The target is a ferric-chelate reductase (NADPH) from Colletotrichum higginsianum, or possibly one domain of it. The site spans several strands and their neighboring loops and helices, and the binder is a nanobody.

Target sequence: MGHTFGRAYINHVTGTVQISVKLSRPLRFEAGQYLLLWIPRVRLFECHPFVVTSWADAEQSIADLFIKPRRGFTSSLIRYSHENVVPRLALFSGPHGVSVPVWDYEAVLMVATDNGISAQAPYLKKLVYGYNHCRGRTRQIHLVWQVTNLGIVHAAESILNPILNDDTLDDGYVHKRVPS

Starting nanobody: QVQLVESGGGSVQAGGSLRLSCAASGNIRGTNYMGWFRQGPGKEREGVASIHRYLDYPYYTDSVKGRFTISQDNAKNTIYLQMNSLKPEDTAMYFCAGLRFGYGDRLNPENWDYWGRGTQVTVSS

Structure prediction before any mutation:
């Protein structure tokens, strides 16, 4: 796995950053895997890991990332998201990381806080896909998602709603928890 | 709110060509993908082609690769589907759709946010 060029489209919605990275070649990402991403226009010498939020049972030419801005690189991304709809030059490497075989278990509990949902979403999608295609052992999925503000909920709906719309598990269900 | 209006449907003999257009209006800034779906008689809606509006990157279902081409004109907020070498199996109501943020399969109709009314394409033997 080497570094390669790509194009990054950066979008800012309700306090979160979404990045779509056009990969120079299609890659398969297992649930939980991440990219190392470098966008010279944003930060010349910084490279950051981001879990690939999108998952499919196929190679992907565009990887989608869901990021909560923090100090430094990720907060700088907002600056480039509003008036600049033009894709930016990027460098990336990956896929990296280990995928945990949660599909080997009949019941799976997932716990996420705020933007941590982005790390769980690929697993959730794969588990739903697997159930719908008679793969894996999982028959029950419990998702507990604790959020600290409604902005993250609105931003993450674009990730979660497609997965929930595909859910056909008879015995499975998804729990959301929004503390005040 | 995004409104989608298709045009360009009609009847054509097998081997012929048609070009569909879909004009988008309303607040389309957050719509990252647009695409074409179709529904034949007695069949479920299926993805045909989609495009990431800002990365200008297309996806095609296998049965249309090499025959259909999706394209866009961002100045007009319009996408096109050039359909060549049409077959009777391509007969369907063709729908334009929009998707705010892509996740996974970009040709799965269950995940799309906005839909047009459709335009009929009929390919005769």
């Amino acid at each position: 796995m080497g570094h390669t060029f790509g194009r990054a489209y950066i979008n800012h919605v309700t306090g979160t950053v979404q990045i779509s990275v056009k990969l120079s070649r299609p890659l398969r990402f297992e649930a939980g895997q991440y990219l190392l991403l470098w966008i010279p226009r944003v930060r010349l010498f910084e490279c950051h890991p981001f879990v690939v939020t999108s998952w499919a049972d196929a190679e992907q030419s565009i990887a989608d990332l869901f990021i909560k801005p923090r100090r430094g690189f990720t907060s700088s991304l907002i600056r480039y998201s509003h008036e600049n709809v033009v894709p930016r030059l990027a460098l990336f490497s990956g896929p990296h990381g280990v995928s945990v075989p949660v599909w080997d278990y009949e019941a799976v509990l997932m716990v996420a806080t705020d933007n941590g949902i982005s790390a769980q979403a690929p697993y959730l999608k794969k588990l739903v896909y697997g159930y719908n295609h008679c793969r894996g052992r999982t028959r029950q999925i419990h998702l507990v998602w604790q959020v600290t503000n409604l902005g993250i909920v609105h931003a993450a709906e674009s990730i979660l709603n497609p997965i929930l719309n595909d859910d056909t598990l008879d015995d499975g269900y998804v729990h959301k928890r929004v503390p005040s | 709110q995004v409104q989608l209006v298709e045009s360009g449907g009609g009847s054509v003999q097998a081997g012929g060509s048609l070009r569909l257009s879909c004009a988008a209006s309303g607040n389309i800034r957050g719509t990252n993908y647009m695409g074409w779906f179709r529904q034949g008689p007695g069949k479920e809606r299926e993805g045909v082609a989609s495009i990431h509006r800002y990365l200008d990157y297309p996806y095609y279902t296998d049965s249309v690769k090499g025959r259909f081409t999706i394209s866009q004109d961002n100045a007009k907020n319009t996408i096109y589907l050039q359909m060549n070498s049409l077959k009777p199996e391509d007969t369907a109501m063709y729908f334009c759709a929009g998707l705010r943020f892509g996740y996974g399969d970009r040709l799965n109709p269950e995940n799309w946010d906005y839909w047009g009314r459709g335009t009929q394409v009929t390919v005769s033997s």

Residues are numbered sequentially along each chain, not by an antibody scheme. All structures and changes in binding come from a model's assessment of each variant's interface, and none is measured.

The first design changes nanobody Tyr57 to Thr in CDR2 and Gly104 to Arg in CDR3. Tyr57 lies against target Lys22, Ser61 and Ile62, hydrogen bonding to Ser61, while Gly104 grazes target Ser54, Trp55 and Ala56. Predicted affinity is far lower, and no reliable binding arrangement emerges. Threonine may be too short, or arginine too bulky.

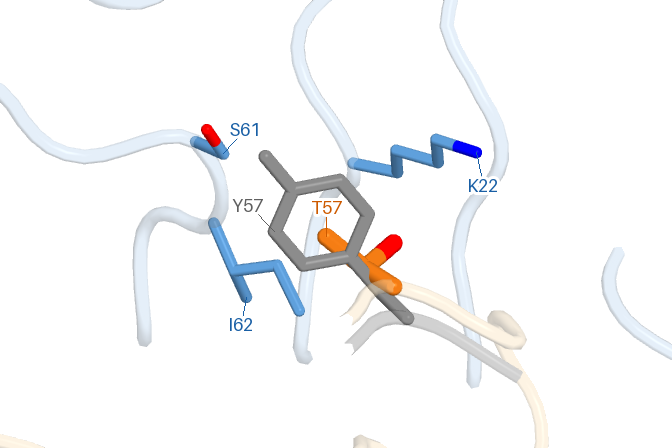
Tyr57 to Thr near target Lys22, Ser61 and Ile62, with the old side chain gray, the new one orange and target residues blue. Each close-up shows one of several predicted models, with close polar atoms joined by dashes; the discussion ignores those that don't recur across predictions.

Returning to the start, the next design changes Leu55 to Phe and Gly104 to Met. Leu55, in CDR2, nestles among target Arg7, Tyr9, Ser20, Lys22, Ile62 and Pro87, and its backbone hydrogen bonds to Arg7. The result is much lower predicted affinity, with the nanobody's placement uncertain. Either larger side chain could crowd the interface.

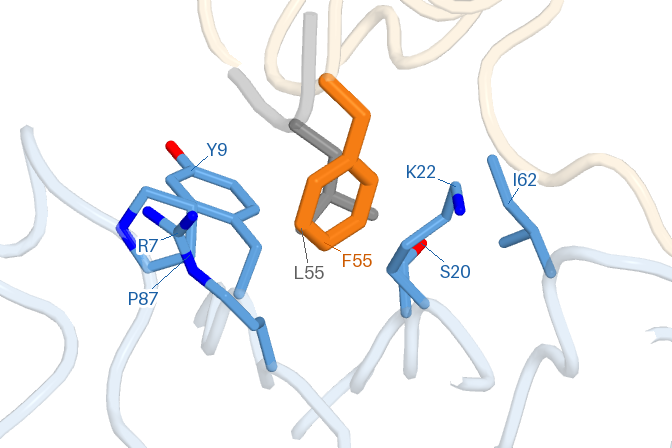
Leu55 to Phe among target Arg7, Tyr9, Ser20, Lys22, Ile62 and Pro87.

Another design changes Tyr33 to Leu in CDR1 and Tyr54 to Arg in CDR2. Tyr33 brushes target Ile62 and Asp64, and Tyr54 rests on target Tyr9 and Val85. Predicted affinity is again far lower, without a dependable complex. Arginine may suit those largely nonpolar neighbors poorly, though the mutations cannot be separated.

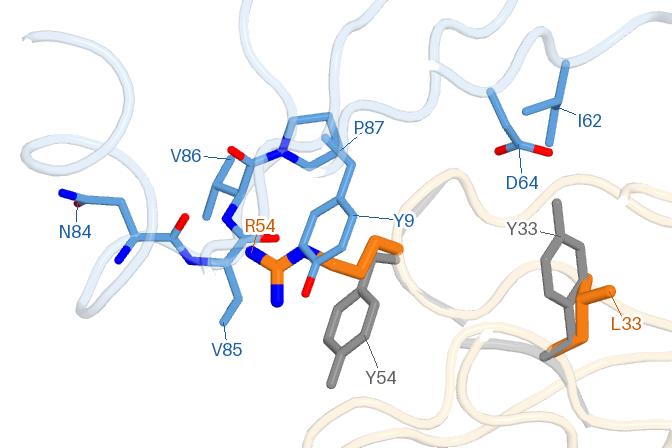
Tyr54 to Arg and Tyr33 to Leu, overlaid on the earlier pose, near target Tyr9, Ile62, Asp64 and Val85.

Changing Leu55 to Trp and Gly104 to Ile revisits the pocket beside target Tyr9 and the light contact near target Trp55. This pair has much lower predicted affinity and cannot be placed with confidence. Added bulk is again a plausible cause.

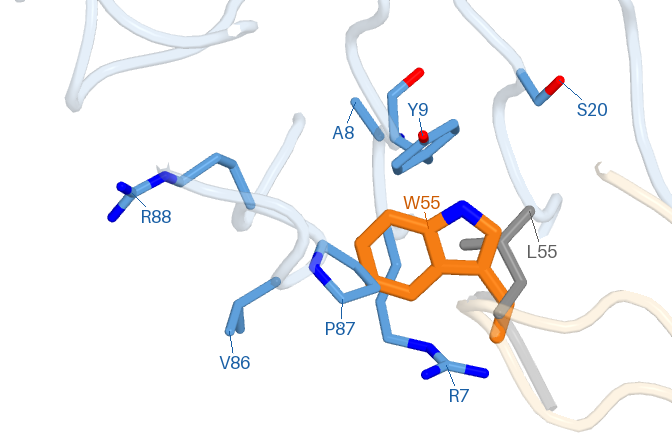
Leu55 to Trp, overlaid on the earlier pose, near target Arg7, Tyr9, Ser20 and Pro87.

Next come Tyr57 to Asp and Arg106 to Gly. Tyr57 bonds to target Ser61, while Arg106, in CDR3, forms a salt bridge with target Asp64 and a hydrogen bond to the target's Ile62 backbone. Predicted affinity is higher, making this the best design so far. Asp57 forms a salt bridge with target Lys22, and Gly106 makes no lasting contact. Target Asp64 now bonds to nanobody Tyr33 and the Gly102 backbone, and nanobody Arg100 pairs with target Glu157. These gains may outweigh the lost bonds.

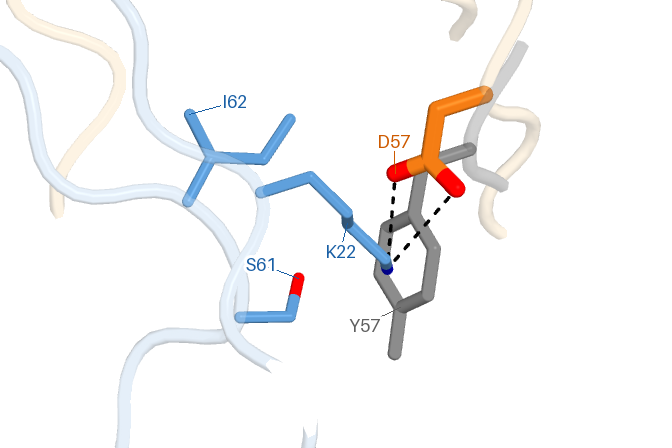
Tyr57 to Asp beside target Lys22, Ser61 and Ile62.

On this background, Tyr33 to Asp accompanies Gly104 to Pro. Tyr33 touches target Ile62 and bonds to target Asp64, while Gly104 skims the loop around target Trp55. Far lower affinity is predicted, with no trustworthy pose. Asp33 could repel target Asp64, and proline could forbid a backbone shape that glycine allows.

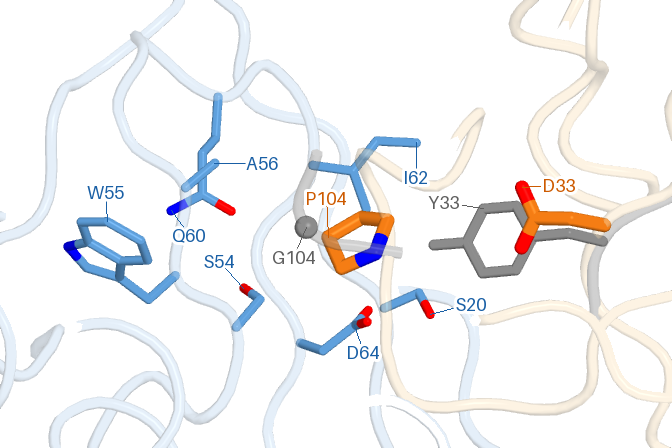
Gly104 to Pro and Tyr33 to Asp near target Ser54, Trp55, Ala56, Ile62 and Asp64.

The following design changes Tyr103 to Arg and Gly106 back to Arg, both in CDR3. Tyr103 bonds through its backbone to target Asp64, and Gly106 has no stable partner. With higher predicted affinity, this becomes the best design so far. Arg103 hydrogen bonds with target Trp55, Lys125 and Ser158 and leans on Pro162, while Arg106 bonds to target Ser61. The wider polar network may help, although nanobody Gly102 loses its bond to target Asp64.

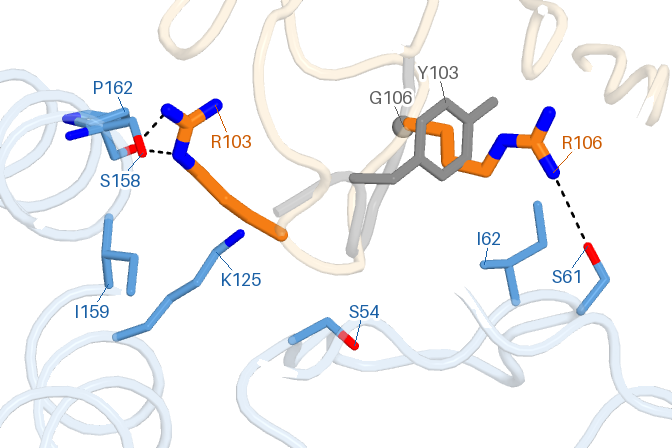
Tyr103 to Arg and Gly106 to Arg near target Ser61, Lys125, Ser158 and Pro162.

Tyr54 to Gly and Arg103 to Pro then remove the ring against target Tyr9 and the arginine reaching target Ser158 and Pro162. Predicted affinity is higher still, and both mutations join the best design so far. Gly54 only brushes the target, and Pro103 keeps just the backbone bond to target Lys125. Nanobody Asp105 loses a salt bridge to that lysine, but CDR1 gains hydrogen bonds, from Arg29 to target Asn11 and from Asn32 to target Asn11 and Gln18. Smaller residues may let the nanobody settle differently.

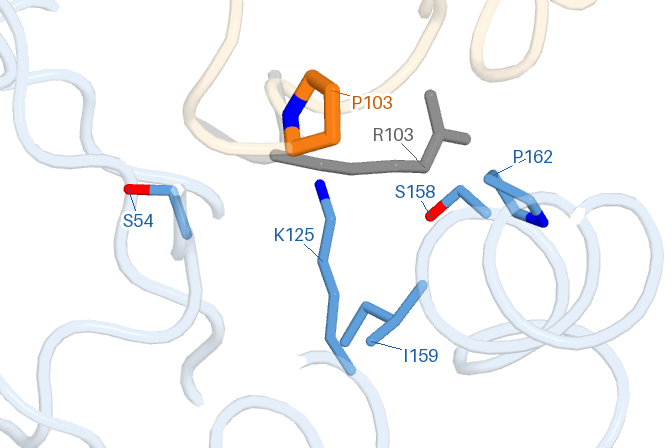
Arg103 to Pro near target Ser54, Lys125, Ser158, Ile159 and Pro162.

His52 to Met is paired with Pro103 to Leu. His52, in CDR2, contacts target Tyr9, Ser20 and Ile62 and hydrogen bonds to Ser20, while Pro103 bonds to target Lys125. Predicted affinity is far lower and the binding arrangement unresolved. Methionine cannot reproduce histidine's hydrogen bond, which may matter, though leucine could also contribute.

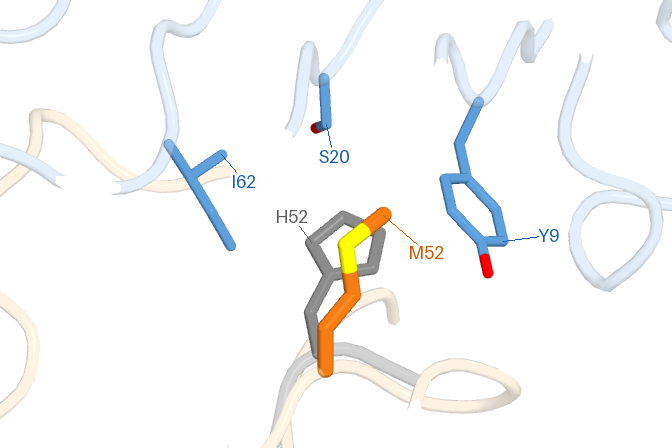
His52 to Met beside target Tyr9, Ser20 and Ile62.

Within CDR3, another design changes Gly102 to Pro and Gly104 to Lys. Gly102 lightly touches target Ser54 and Asp64, and Gly104 lies near target Trp55 and Lys125. The model predicts much lower affinity and finds no convincing pose. The loop may need glycine's flexibility, and Lys104 could repel target Lys125.

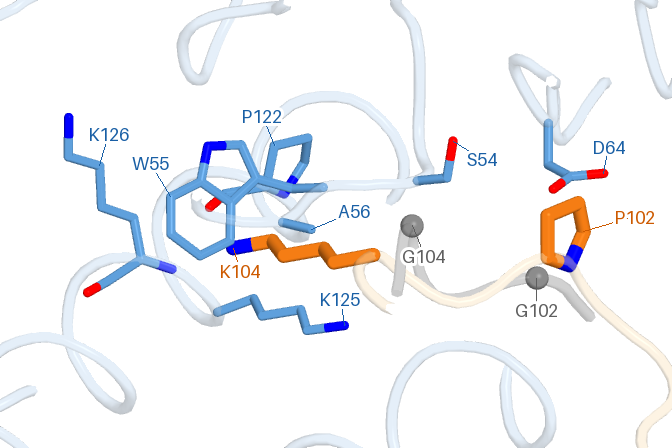
Gly102 to Pro and Gly104 to Lys, overlaid on the earlier pose, near target Ser54, Trp55, Asp64 and Lys125.

Gly30 to Lys comes with Leu55 to Gln. Gly30, in CDR1, grazes target Asn11 and Val13, while Leu55 fills its pocket. Here too, predicted affinity is far lower. Lys30 scarcely reaches target Val13, and Gln55 retains only target Lys22, losing the bond to Arg7. A polar amide probably replaces leucine's hydrophobic fit poorly.

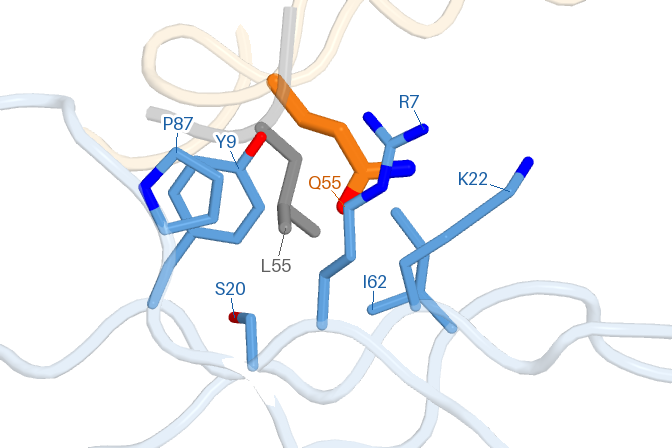
Leu55 to Gln among target Arg7, Tyr9, Ser20, Lys22, Ile62 and Pro87.

Gly54 to Tyr and Asp57 to Tyr restore two starting residues. Gly54 lies loosely by target Tyr9 and Pro87, and Asp57 pairs with target Lys22. Predicted affinity is lower. The tyrosines regain contacts with target Tyr9 and Ser61, and nanobody Arg106 again pairs with target Asp64. However, the Lys22 salt bridge and CDR1's bonds to target Asn11 disappear, and these may be worth more.

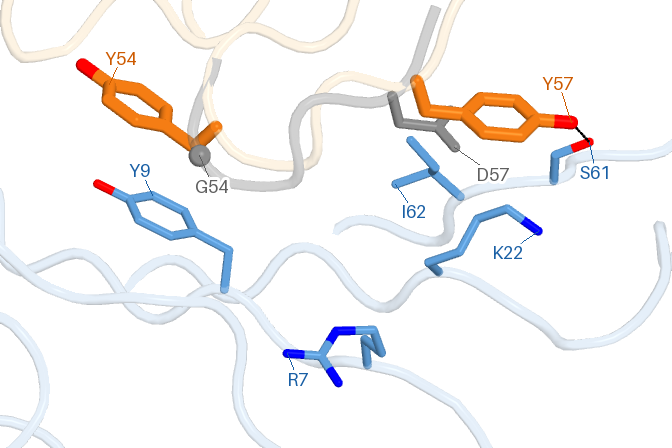
Asp57 to Tyr and Gly54 to Tyr near target Tyr9, Lys22, Ser61 and Ile62.

Gly102 to Arg and Gly104 to Gln replace the glycines that skim target Asp64 and the Trp55 loop. This design has far lower predicted affinity. Arg102 hardly contacts target Asp64, Gln104 rests on target Ala56, and nanobody Tyr33 loses its hold on Asp64. Side chains here may push neighboring residues out of position.

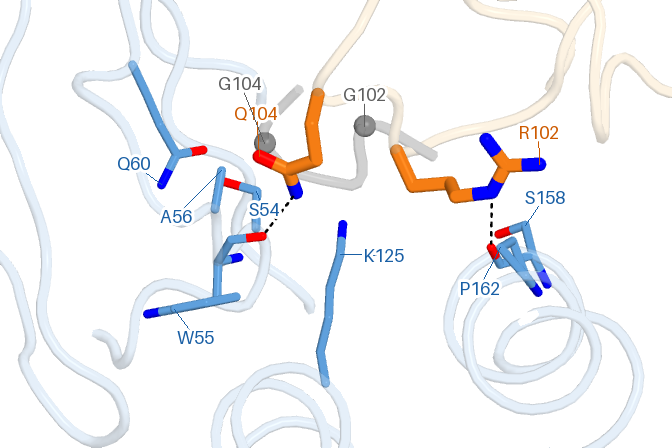
Gly104 to Gln and Gly102 to Arg near target Ser54, Trp55, Ala56 and Lys125.

Gly30 to Glu and Pro103 to Gly alter the light contact near target Val13 and the residue bonded to target Lys125. Predicted affinity is essentially unchanged, so neither mutation is kept. Glu30 lies against target Val13, and the Gly102 and Gly103 backbones bond to target Asp64. These gains may offset losses, including nanobody Asn32's bond to target Asn11 and some of nanobody Phe101's packing.

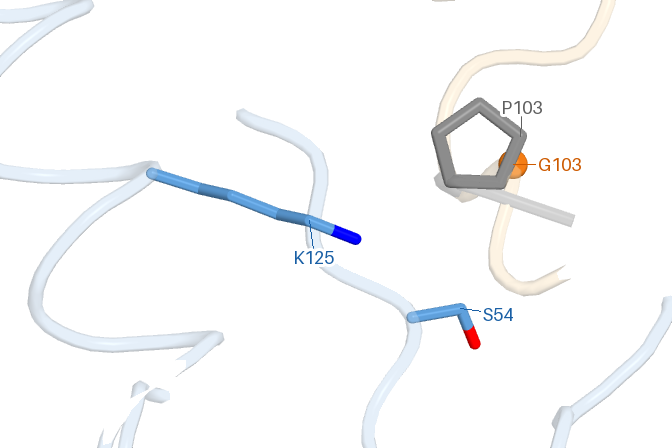
Pro103 to Gly near target Ser54 and Lys125.

Asp57 to Tyr is also combined with Arg100 to Met. Asp57 pairs with target Lys22, and Arg100, in CDR3, rests on target Ser158. Lower affinity is predicted. Met100 keeps that contact, while Tyr57 trades the salt bridge for a bond to target Ser61. Both designs restoring Tyr57 fare worse, suggesting that aspartate suits this position, although neither isolates it.

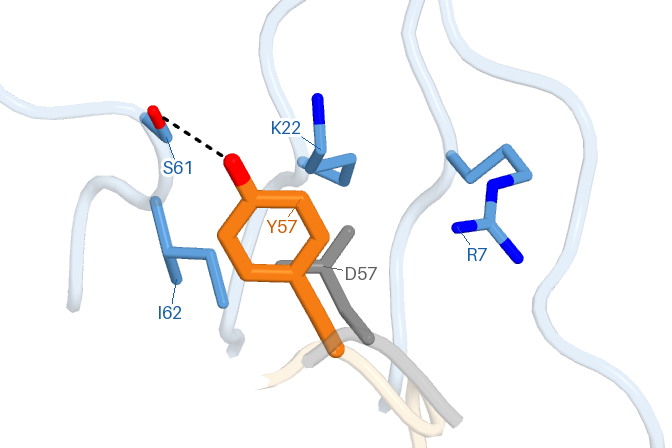
Asp57 to Tyr near target Arg7, Lys22, Ser61 and Ile62.

The best design overall carries Tyr54 to Gly, Tyr57 to Asp and Tyr103 to Pro. Its interface is modelled with confidence, and its predicted affinity is far higher than the start's.

Final nanobody: QVQLVESGGGSVQAGGSLRLSCAASGNIRGTNYMGWFRQGPGKEREGVASIHRGLDDPYYTDSVKGRFTISQDNAKNTIYLQMNSLKPEDTAMYFCAGLRFGPGDRLNPENWDYWGRGTQVTVSS

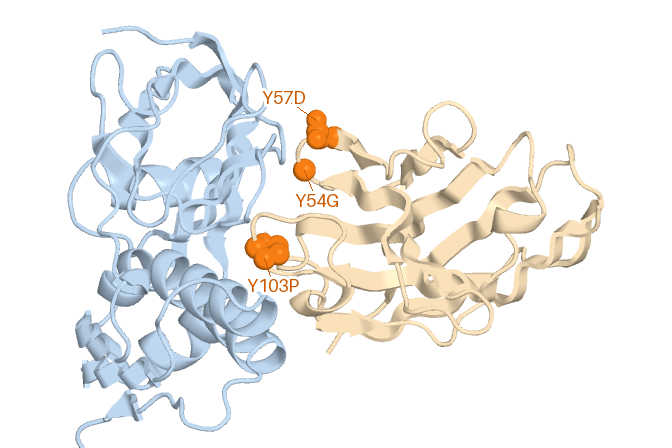
The final complex, with the target pale blue, the nanobody pale orange and side chains that differ from the start as orange spheres.

Against this target, the predictions favor a leucine-sized hydrophobe at nanobody position 55, histidine at 52 bonding to target Ser20, and an acid at 57 facing target Lys22. Nanobody Phe101, never varied, supplies broad aromatic packing against target Leu65, Phe66, Ile159 and their neighbors. CDR1 contributes hydrogen bonds from Arg29, Asn32 and Tyr33 to target Asn11, Gln18 and Asp64. Nanobody position 54 can be small, and 103 accepts several residues, often bonding through its backbone. Since mutations always come in pairs, individual effects remain inferences, but the predictions argue against aromatic or polar replacements for Leu55, against losing Tyr33, and against replacing Gly102 or Gly104.